# Mutating a minibinder against a bacterial L,D-transpeptidase domain protein

The target is a bacterial protein containing an L,D-transpeptidase catalytic domain, a fold known for cross-linking cell-wall peptidoglycan.

Target sequence: MRSQKNRKIQKHYLMWTYLFIGISILPMCKQNTSHLYHVALTSTVDSIVVYKSKREMHVFNNHHLLKIYRIALGSNPVGKKQFQGDMKTPEGKYSINSKNPQSAYYLNLGISYPNESDKAIAKKNGKSAGGDIKIHGLPNGSGALGKAHLLSDWTHGCIAVTNEEIKELYEFVPIGTSIHLYP

The starting minibinder has 91 residues: MLKIKTYKKKKEKENEDGSITKVKVKTTEIEDEETGVIKFKAEQKVKIKDGKREYKSKMELVIEAKDKKFIKAAKKFAKKLMEAYLEGESQ

Predicted structure:
């Protein structure tokens, strides 16, 4: 009973390494978040985390995860933004620094791109870092597209959500809220 | 009976920094008149050239619906994305 089982167990270094990481992935962790894609916000947001690889934006109050938004990114979505016109979405730490109710994309929240690191990177490329990175809705007149906008990354570097979603974020996200964009 | 509409457009623009943006758009709309189902596909290819540097992107939207309001919104979406590249507006 030990012979074949123990060889699979030792060949399971991949499975042990997976199991060490996978123990945190097992059902006990998954059950906590599935409803958060569909809830309405009822509390002020004090922190935002974007996971670019997942196309997810997580919003928090007092370290409690309130909601998860599915998002679209810049049309060149891999890697952090290097300079104006590269169609990449930034990575790093920023804040929400403006709100604009008159947007070509319904509503927007401004992100404090570029930071000092972004400026240094753009300078090394001999280019402007750019600016005007937002969280915004859909192009005006296209709001009925809804979540179908998620079929593609279509922005020039901004983060896109539905019109209903940016309206909610506009209400509950104050200026000064931290936002951290991960790969 | 299938109603088929195909639209193609190419435009280019010189940007403020001297780079050239070229945008190619193709849309296909197929309506099955018997069922009322509409299939809509939009493809957008963008090249931005700055001397020796070249940046490319592709957007693709494929939807199928009976809801004409939804299809109209998808067509508007595709149109507005092309216009944003040519007008130089950030998104």
């Amino acid at each position: 009973m030990r012979s074949q089982k123990n060889r699979k167990i030792q060949k399971h270094y991949l499975m042990w390494t997976y199991l060490f990481i996978g123990i945190s992935i097992l059902p006990m962790c998954k059950q906590n978040t599935s409803h958060l894609y569909h809830v309405a916000l009822t509390s002020t947001v004090d922190s935002i985390v974007v996971y670019k690889s997942k196309r997810e934006m997580h919003v928090f109050n007092n370290h409690h995860l309130l909601k998860i938004y599915r998002i679209a990114l810049g049309s060149n979505p891999v890697g952090k933004k290097q300079f104006q016109g590269d169609m990449k979405t930034p990575e790093g730490k920023y804040s929400i620094n403006s709100k604009n109710p008159q947007s070509a994309y319904y509503l927007n929240l401004g992100i404090s791109y570029p930071n000092e690191s972004d400026k240094a990177i753009a300078k090394k490329n001999g280019k402007s870092a750019g600016g005007d990175i937002k969280i915004h809705g859909l192009p005006n007149g296209s709001g009925a597209l809804g979540k179908a906008h998620l079929l593609s990354d279509w922005t020039h570097g901004c983060i896109a959500v539905t019109n209903e979603e940016i309206k909610e974020l506009y209400e509950f996200v104050p200026i000064g809220t931290s936002i951290h964009l991960y790969p | 009976m299938l109603k088929i509409k195909t639209y193609k457009k190419k435009k280019e623009k010189e940007n403020e920094d001297g780079s050239i943006t070229k945008v190619k758009v193709k849309t296909t709309e197929i309506e099955d008149e018997e069922t009322g189902v509409i299939k809509f596909k939009a493809e957008q290819k963008v090249k931005i050239k700055d001397g020796k540097r070249e940046y490319k992107s592709k957007m693709e939207l494929v939807i199928e619906a009976k809801d004409k309001k939804f299809i109209k919104a998808a067509k508007k979406f595709a149109k507005k994305l092309m216009e944003a590249y040519l007008e130089g507006e950030s998104q």

The site consists mostly of target loops, including Ser75, Phe83 to Met87, Lys127, Pro139 to Ser142 and Ser152 to Cys158, together with helical residues from Ala144 to Leu151. The binder meets it with strands, a helix and its C-terminal tail.

All structures and binding effects here are computed, not measured. Each design is built on, and compared with, the reference: the best design so far, initially the starting one.

## p.Asp17Trp + p.Tyr55Val

Against the reference, predicted binding is equivalent. Binder Asp17 only grazes target Lys127, and tryptophan finds no lasting partner. On the binder's fourth strand, Val55 keeps the tyrosine's contact with target Phe83 and adds Asp86 and Met87, so a ring seems unnecessary there. Neither mutation is retained.

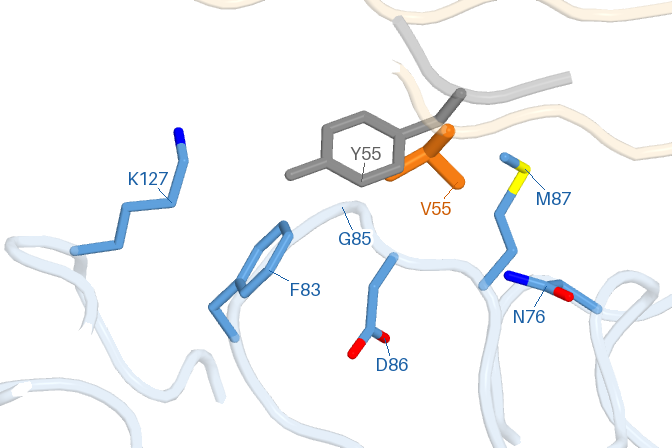
Close-up of p.Tyr55Val near target Phe83, Asp86 and Met87, with the old side chain gray, the new one orange and target residues blue. The close-ups each come from a single predicted structure, whose polar contacts are dashed; some don't hold up in repeat predictions, and the text doesn't count them.

## p.Leu81Tyr + p.Glu89Phe

This variant is predicted to engage the target far less strongly than the reference does. Leu81, in the binder's helix, rests against target Trp154. Tyrosine reaches further, to target Tyr105, Pro139, Thr155 and His156, and hydrogen-bonds to Trp154 and His156. Phe89 in the tail settles against target His156, which glutamate only brushed.

However, binder Phe77 loses target His149, and binder Lys80 loses target Pro139. The added bulk may displace the helix, and extra contacts need not mean a better fit. The reference stands.

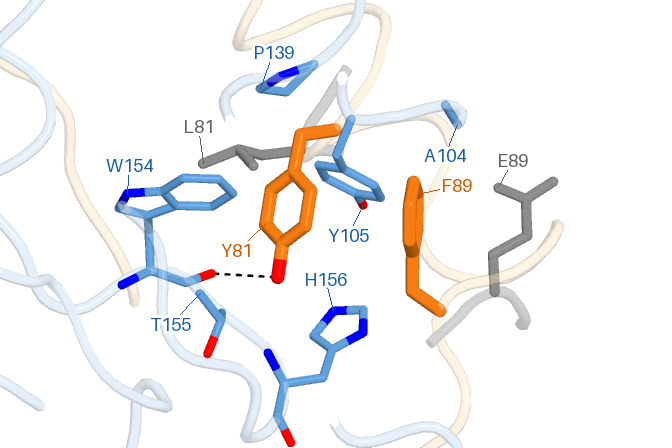
p.Leu81Tyr + p.Glu89Phe with target Tyr105, Pro139, Trp154 and His156.

## p.Lys76Asn + p.Lys80Glu

The binder bearing these mutations is expected to bind about as tightly as the reference. Both binder lysines lie along the target's Pro139 to Ser142 loop. Asn76 hydrogen-bonds to target Ser142 and the Asn140 backbone, while Glu80 still lies against target Pro139. This uncharged loop apparently has no particular need for positive partners. The reference is unchanged.

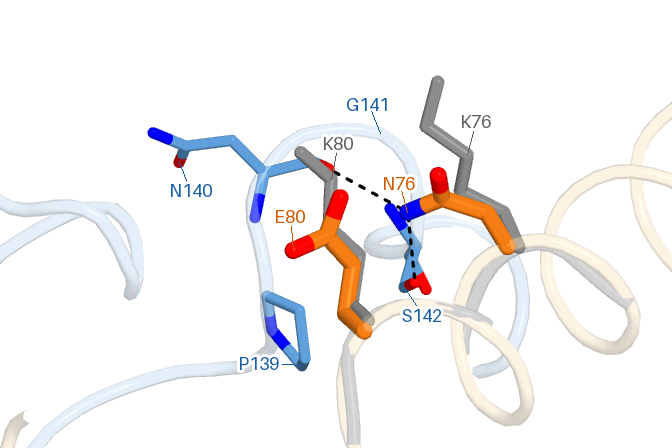
p.Lys76Asn + p.Lys80Glu beside target Pro139, Asn140, Gly141 and Ser142.

## p.Ala73Leu + p.Phe77Tyr

Predicted binding deteriorates sharply. In the reference helix, Ala73 sits against target Ser142, Ala144 and Leu145, while Phe77 nestles among target Pro139, Ser142, Leu145, His149 and Trp154. The variant cannot be placed reliably on the target, so its contacts are unknown. Leucine may overfill a tight space, or the tyrosine hydroxyl may be buried without a partner. Both mutations are dropped.

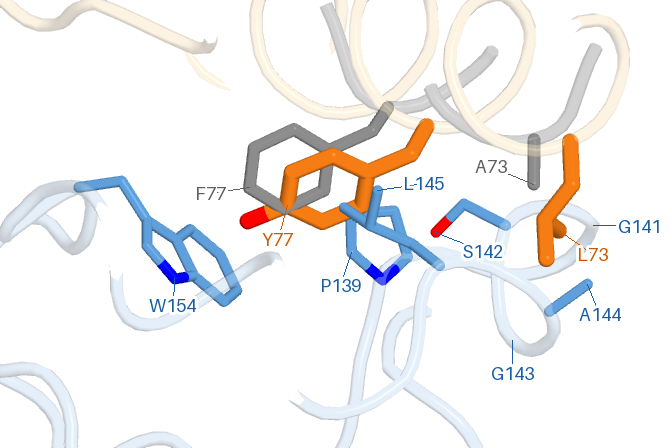
p.Ala73Leu + p.Phe77Tyr laid onto the earlier design's pose, near target Pro139, Ser142, Leu145 and Trp154.

## p.Leu2Lys + p.Tyr85His

This pair has essentially no effect on modelled binding. Binder position 2 makes no sustained contact with either side chain. In the helix, His85 preserves the tyrosine's contacts with target Met87 and His156 and adds a hydrogen bond to the latter. A smaller, polar ring seems an adequate substitute, and the reference stays.

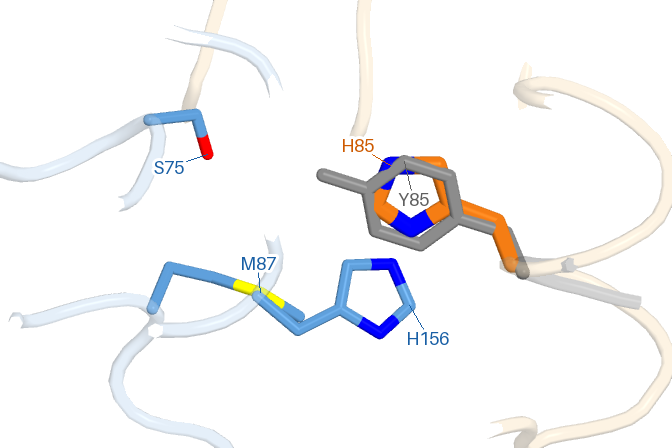
p.Tyr85His with target Ser75, Met87 and His156.

## p.Asp50Gln + p.Lys76Glu

The predicted outcome is no real change. Asp50, on the binder's third strand, forms a salt bridge with target Lys127, which glutamine replaces with a hydrogen bond. Binder Glu76 lies against target Gly141 and Ser142 just as lysine does. Neither original charge looks essential, and neither mutation is kept.

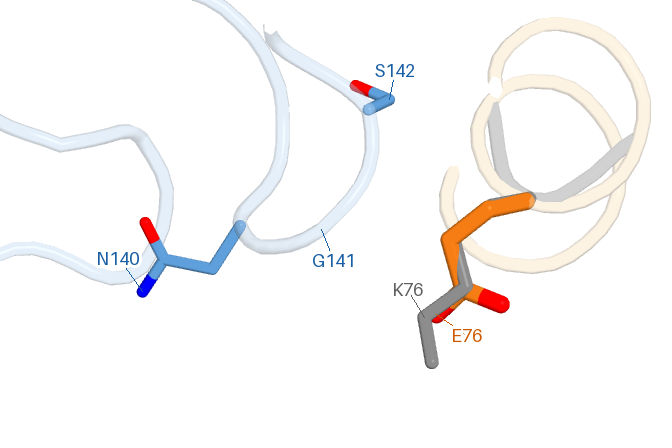
p.Lys76Glu next to target Asn140, Gly141 and Ser142.

## p.Glu89Arg + p.Gln91Leu

Compared with the reference, computed binding is similar. Binder position 89 stays at the fringe of target His156 despite its reversed charge. The binder's terminal Gln91 lies against target Tyr105, Thr155 and His156, hydrogen-bonding to His156 and the Cys158 backbone. Leucine occupies the same space and bonds to His156 through its own backbone, suggesting that the side-chain amide is dispensable. The reference remains.

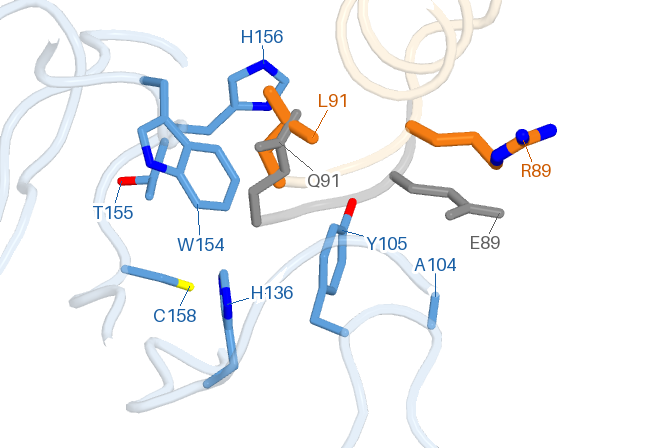
p.Glu89Arg + p.Gln91Leu with target Tyr105, Thr155, His156 and Cys158.

## p.Ser90Asn + p.Gln91Tyr

This variant is modelled as engaging the target about as strongly as the reference. In the binder's tail, Asn90 gives up the serine's hydrogen bond to the target Asp132 backbone. Tyr91 keeps target Tyr105, Thr155 and His156 and also reaches Trp154. There appears to be room for a ring, but the pair brings no net gain and is set aside.

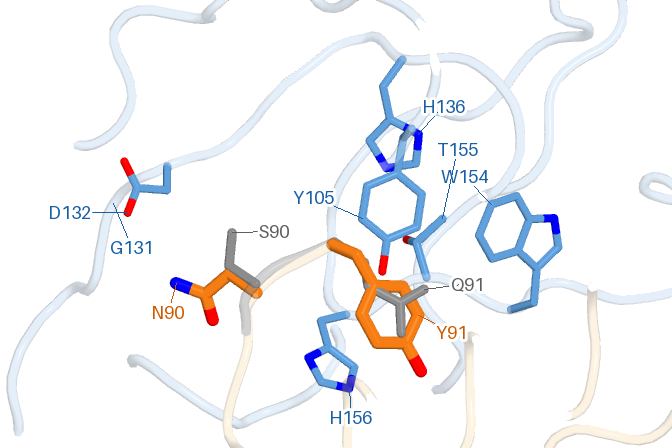
p.Ser90Asn + p.Gln91Tyr with target Tyr105, Asp132, Trp154 and His156.

## p.Ser57Met + p.Leu81Ile

With these mutations, the binder is predicted to hold the target about as tightly as before. On its fourth strand, Met57 trades a hydrogen bond to target Ser75 for close contact with Ser75, Asn76 and Met87. Binder Ile81 still meets target Trp154. Unlike tyrosine, isoleucine matches leucine in size, which may be why it is tolerated. The reference does not change.

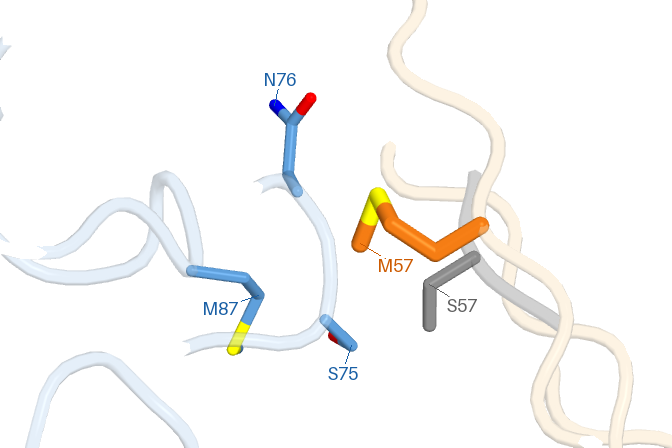
p.Ser57Met with target Ser75, Asn76 and Met87.

## p.Lys69Phe + p.Tyr85Met

Predicted binding holds steady. In the binder's helix, Phe69 touches target Ala144 as lysine does, and its ring finds nothing further. Met85 keeps target His156 but loses Met87, so position 85 apparently need not be aromatic. Neither mutation is carried forward.

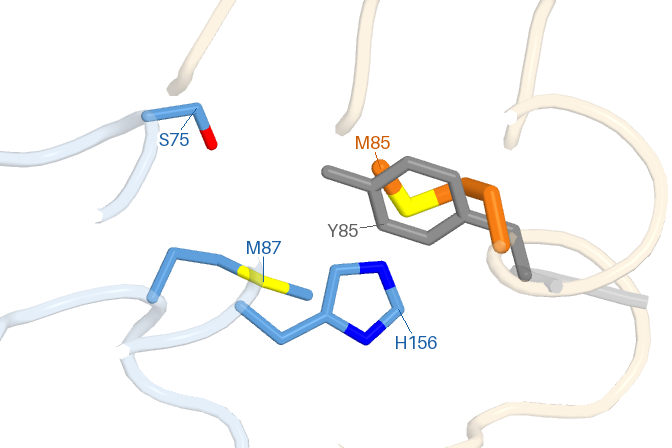
p.Tyr85Met near target Ser75, Met87 and His156.

## p.Lys76Glu + p.Ser90His

These mutations leave computed binding about where it is. Binder Glu76 again lies against target Gly141 and Ser142. Binder His90 loses the serine's bond to the target Asp132 backbone and merely skims His156. With two replacements for Ser90 now tolerated, that bond seems to contribute little. The reference stands.

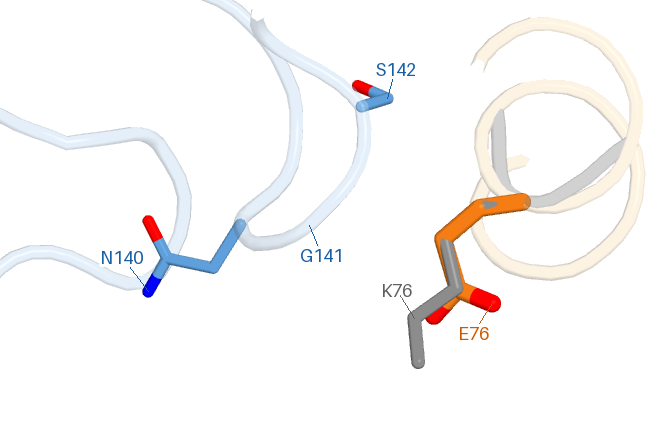
p.Lys76Glu alongside target Asn140, Gly141 and Ser142.

## p.Tyr55Val + p.Gln91Met

The predicted outcome is an improvement. Binder Val55 touches target Asp86 as well as Phe83. Binder Met91 keeps the glutamine's neighbors, target Tyr105, Thr155 and His156, adds Trp154, and makes its backbone hydrogen bond with His156 instead of Cys158. Nearby on the strand, binder Ser57 gains contact with target Met87.

Flexible, nonpolar methionine plausibly suits these aromatic surroundings. Val55 earlier gave no gain alongside p.Asp17Trp, but neither mutation is tested alone, so the credit belongs to the pair. This design becomes the reference.

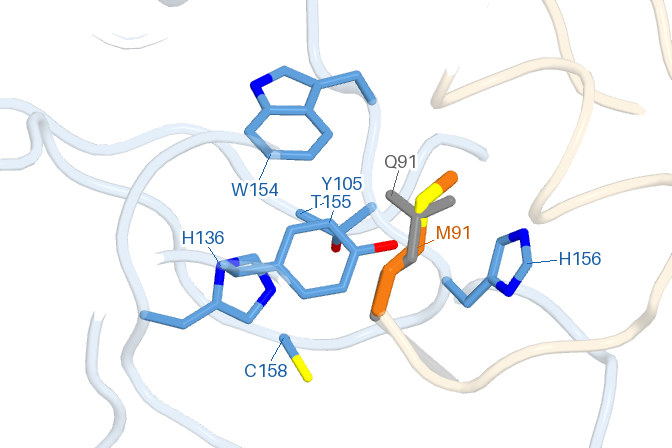
p.Gln91Met with target Tyr105, Trp154, Thr155 and His156.

## p.Lys58Gln + p.Phe70Leu

Against the new reference, predicted binding is equivalent. Binder Lys58 has only a glancing contact with target Ser75, and glutamine loses it. Phe70, in the binder's helix, covers target Leu145 and Ala148, whereas leucine reaches only Leu145. A smaller hydrophobic group seems sufficient. Neither mutation is adopted.

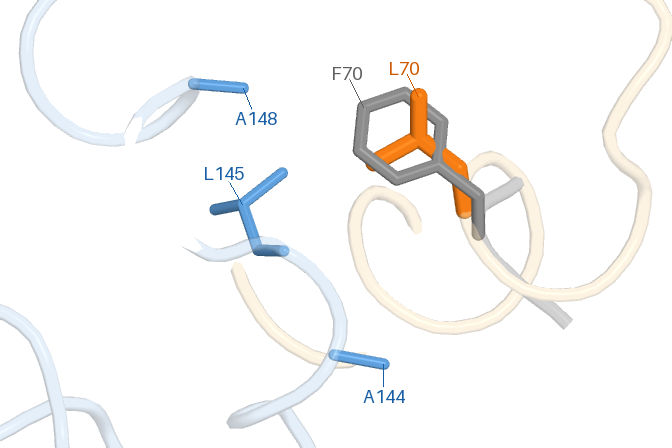
p.Phe70Leu facing target Ala144, Leu145 and Ala148.

## p.Val46Ile + p.Phe70Glu

This variant is expected to engage the target much less strongly than the reference. On the binder's third strand, Ile46 touches target Met87 as valine does. Binder Glu70 abandons target Leu145 and Ala148, and binder Leu61 loses target Leu151. Glutamate is the likelier cause, since a carboxylate is costly to strip of water beside a nonpolar patch, though the pair is not separated. Both mutations are discarded.

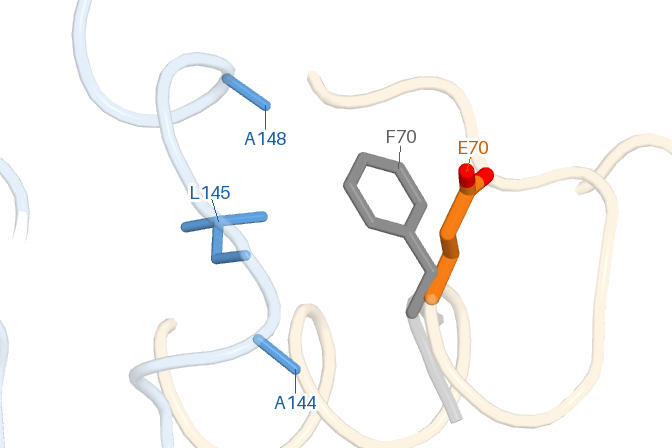
p.Phe70Glu opposite target Ala144, Leu145 and Ala148.

## p.Val55Lys + p.Lys80Asn

The binder bearing this pair is predicted to bind far less tightly. Its Lys55 keeps target Phe83 but loses Asp86 rather than forming a salt bridge with it. Its Asn80 exchanges contact with target Pro139 for a hydrogen bond to the Asn140 backbone. Binder Arg53 also loses its bonds to target Asn125.

Extra positive charge near binder Arg53 and target Lys127 may be unfavorable. Losing Pro139, which Glu80 preserved, could also matter. The reference is kept.

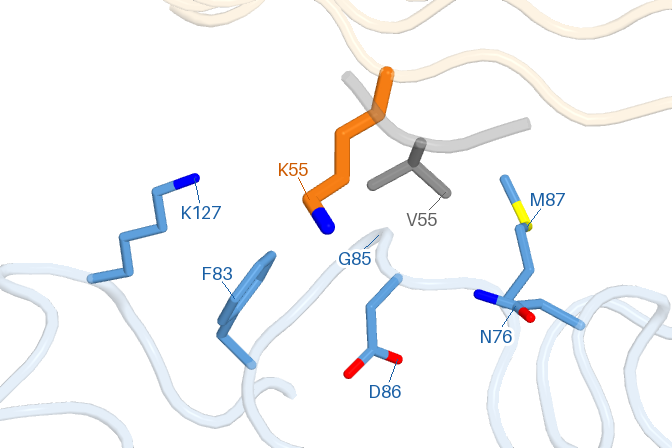
p.Val55Lys near target Phe83, Asp86, Met87 and Lys127.

## p.Leu61Asp + p.Leu81Trp

Modelled binding falls steeply. On the binder's fourth strand, Asp61 gains a hydrogen bond to target Ser152 but puts a charge against Leu151, where leucine offers a nonpolar match. Binder Trp81 still touches target Trp154 and bonds to its backbone, yet binder Phe77 loses target His149, as it does with Tyr81. A large ring at 81 may crowd the helix, although either mutation could drive the loss. Neither is retained.

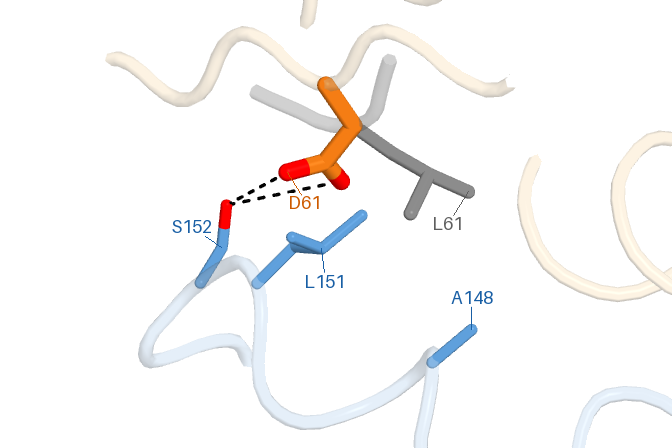
p.Leu61Asp with target Ala148, Leu151 and Ser152.

## p.Ile63Val + p.Phe70Val

This pair improves predicted binding. Binder position 63, on the fourth strand, remains peripheral, shifting from target Ala148 and Leu151 toward Leu145 and Ala148. Binder Val70 gives up the phenylalanine's hold on target Leu145 and Ala148 and only grazes Ala144.

The mutated residues' own contacts do not explain the gain. Smaller nonpolar side chains may let their neighbors settle differently: binder Leu61 moves from target Leu151 to Leu145, and binder Val55 reaches target Met87. This design becomes the reference.

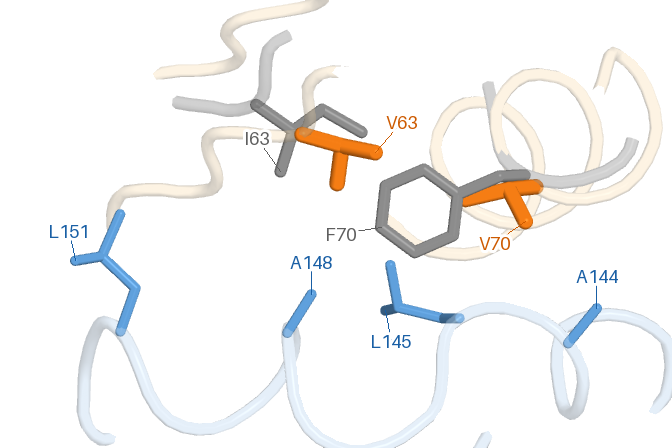
p.Ile63Val + p.Phe70Val with target Ala144, Leu145, Ala148 and Leu151.

## The resulting binder

The best design overall carries p.Tyr55Val + p.Ile63Val + p.Phe70Val + p.Gln91Met. It is predicted to bind better than the starting design, with a confidently modelled interface.

Its sequence is: MLKIKTYKKKKEKENEDGSITKVKVKTTEIEDEETGVIKFKAEQKVKIKDGKREVKSKMELVVEAKDKKVIKAAKKFAKKLMEAYLEGESM

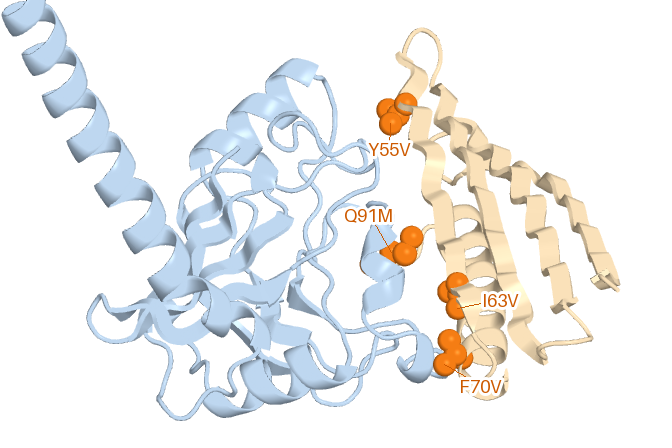
The final complex, with the target pale blue, the binder pale orange and side chains that differ from the start as orange spheres.

## What this target wants from a binder

Because mutations come in pairs, preferences at single positions are inferences. The predictions favor a close-fitting, nonpolar helix face against target Pro139, Leu145, His149 and Trp154: alanine at binder position 73, phenylalanine at 77, and leucine or isoleucine at 81. Near the target's Ala144 to Leu151 stretch, they favor leucine at binder position 61 and valines at 63 and 70. They also favor binder Val55 against target Asp86 and Met87, together with binder Met91 among target Tyr105, Trp154, Thr155 and His156.

Binder Asp50, Ser57, Tyr85 and Ser90 supply polar contacts but appear replaceable, and binder positions 69 and 76 also tolerate quite different side chains.

The predictions argue against enlarging binder residues 73 and 77 together, large rings at 81, acids at 61 or 70, and Lys55 combined with Asn80. Several of those designs gain hydrogen bonds and still fare much worse, so the predictions favor preserving the nonpolar fit over adding polar contacts.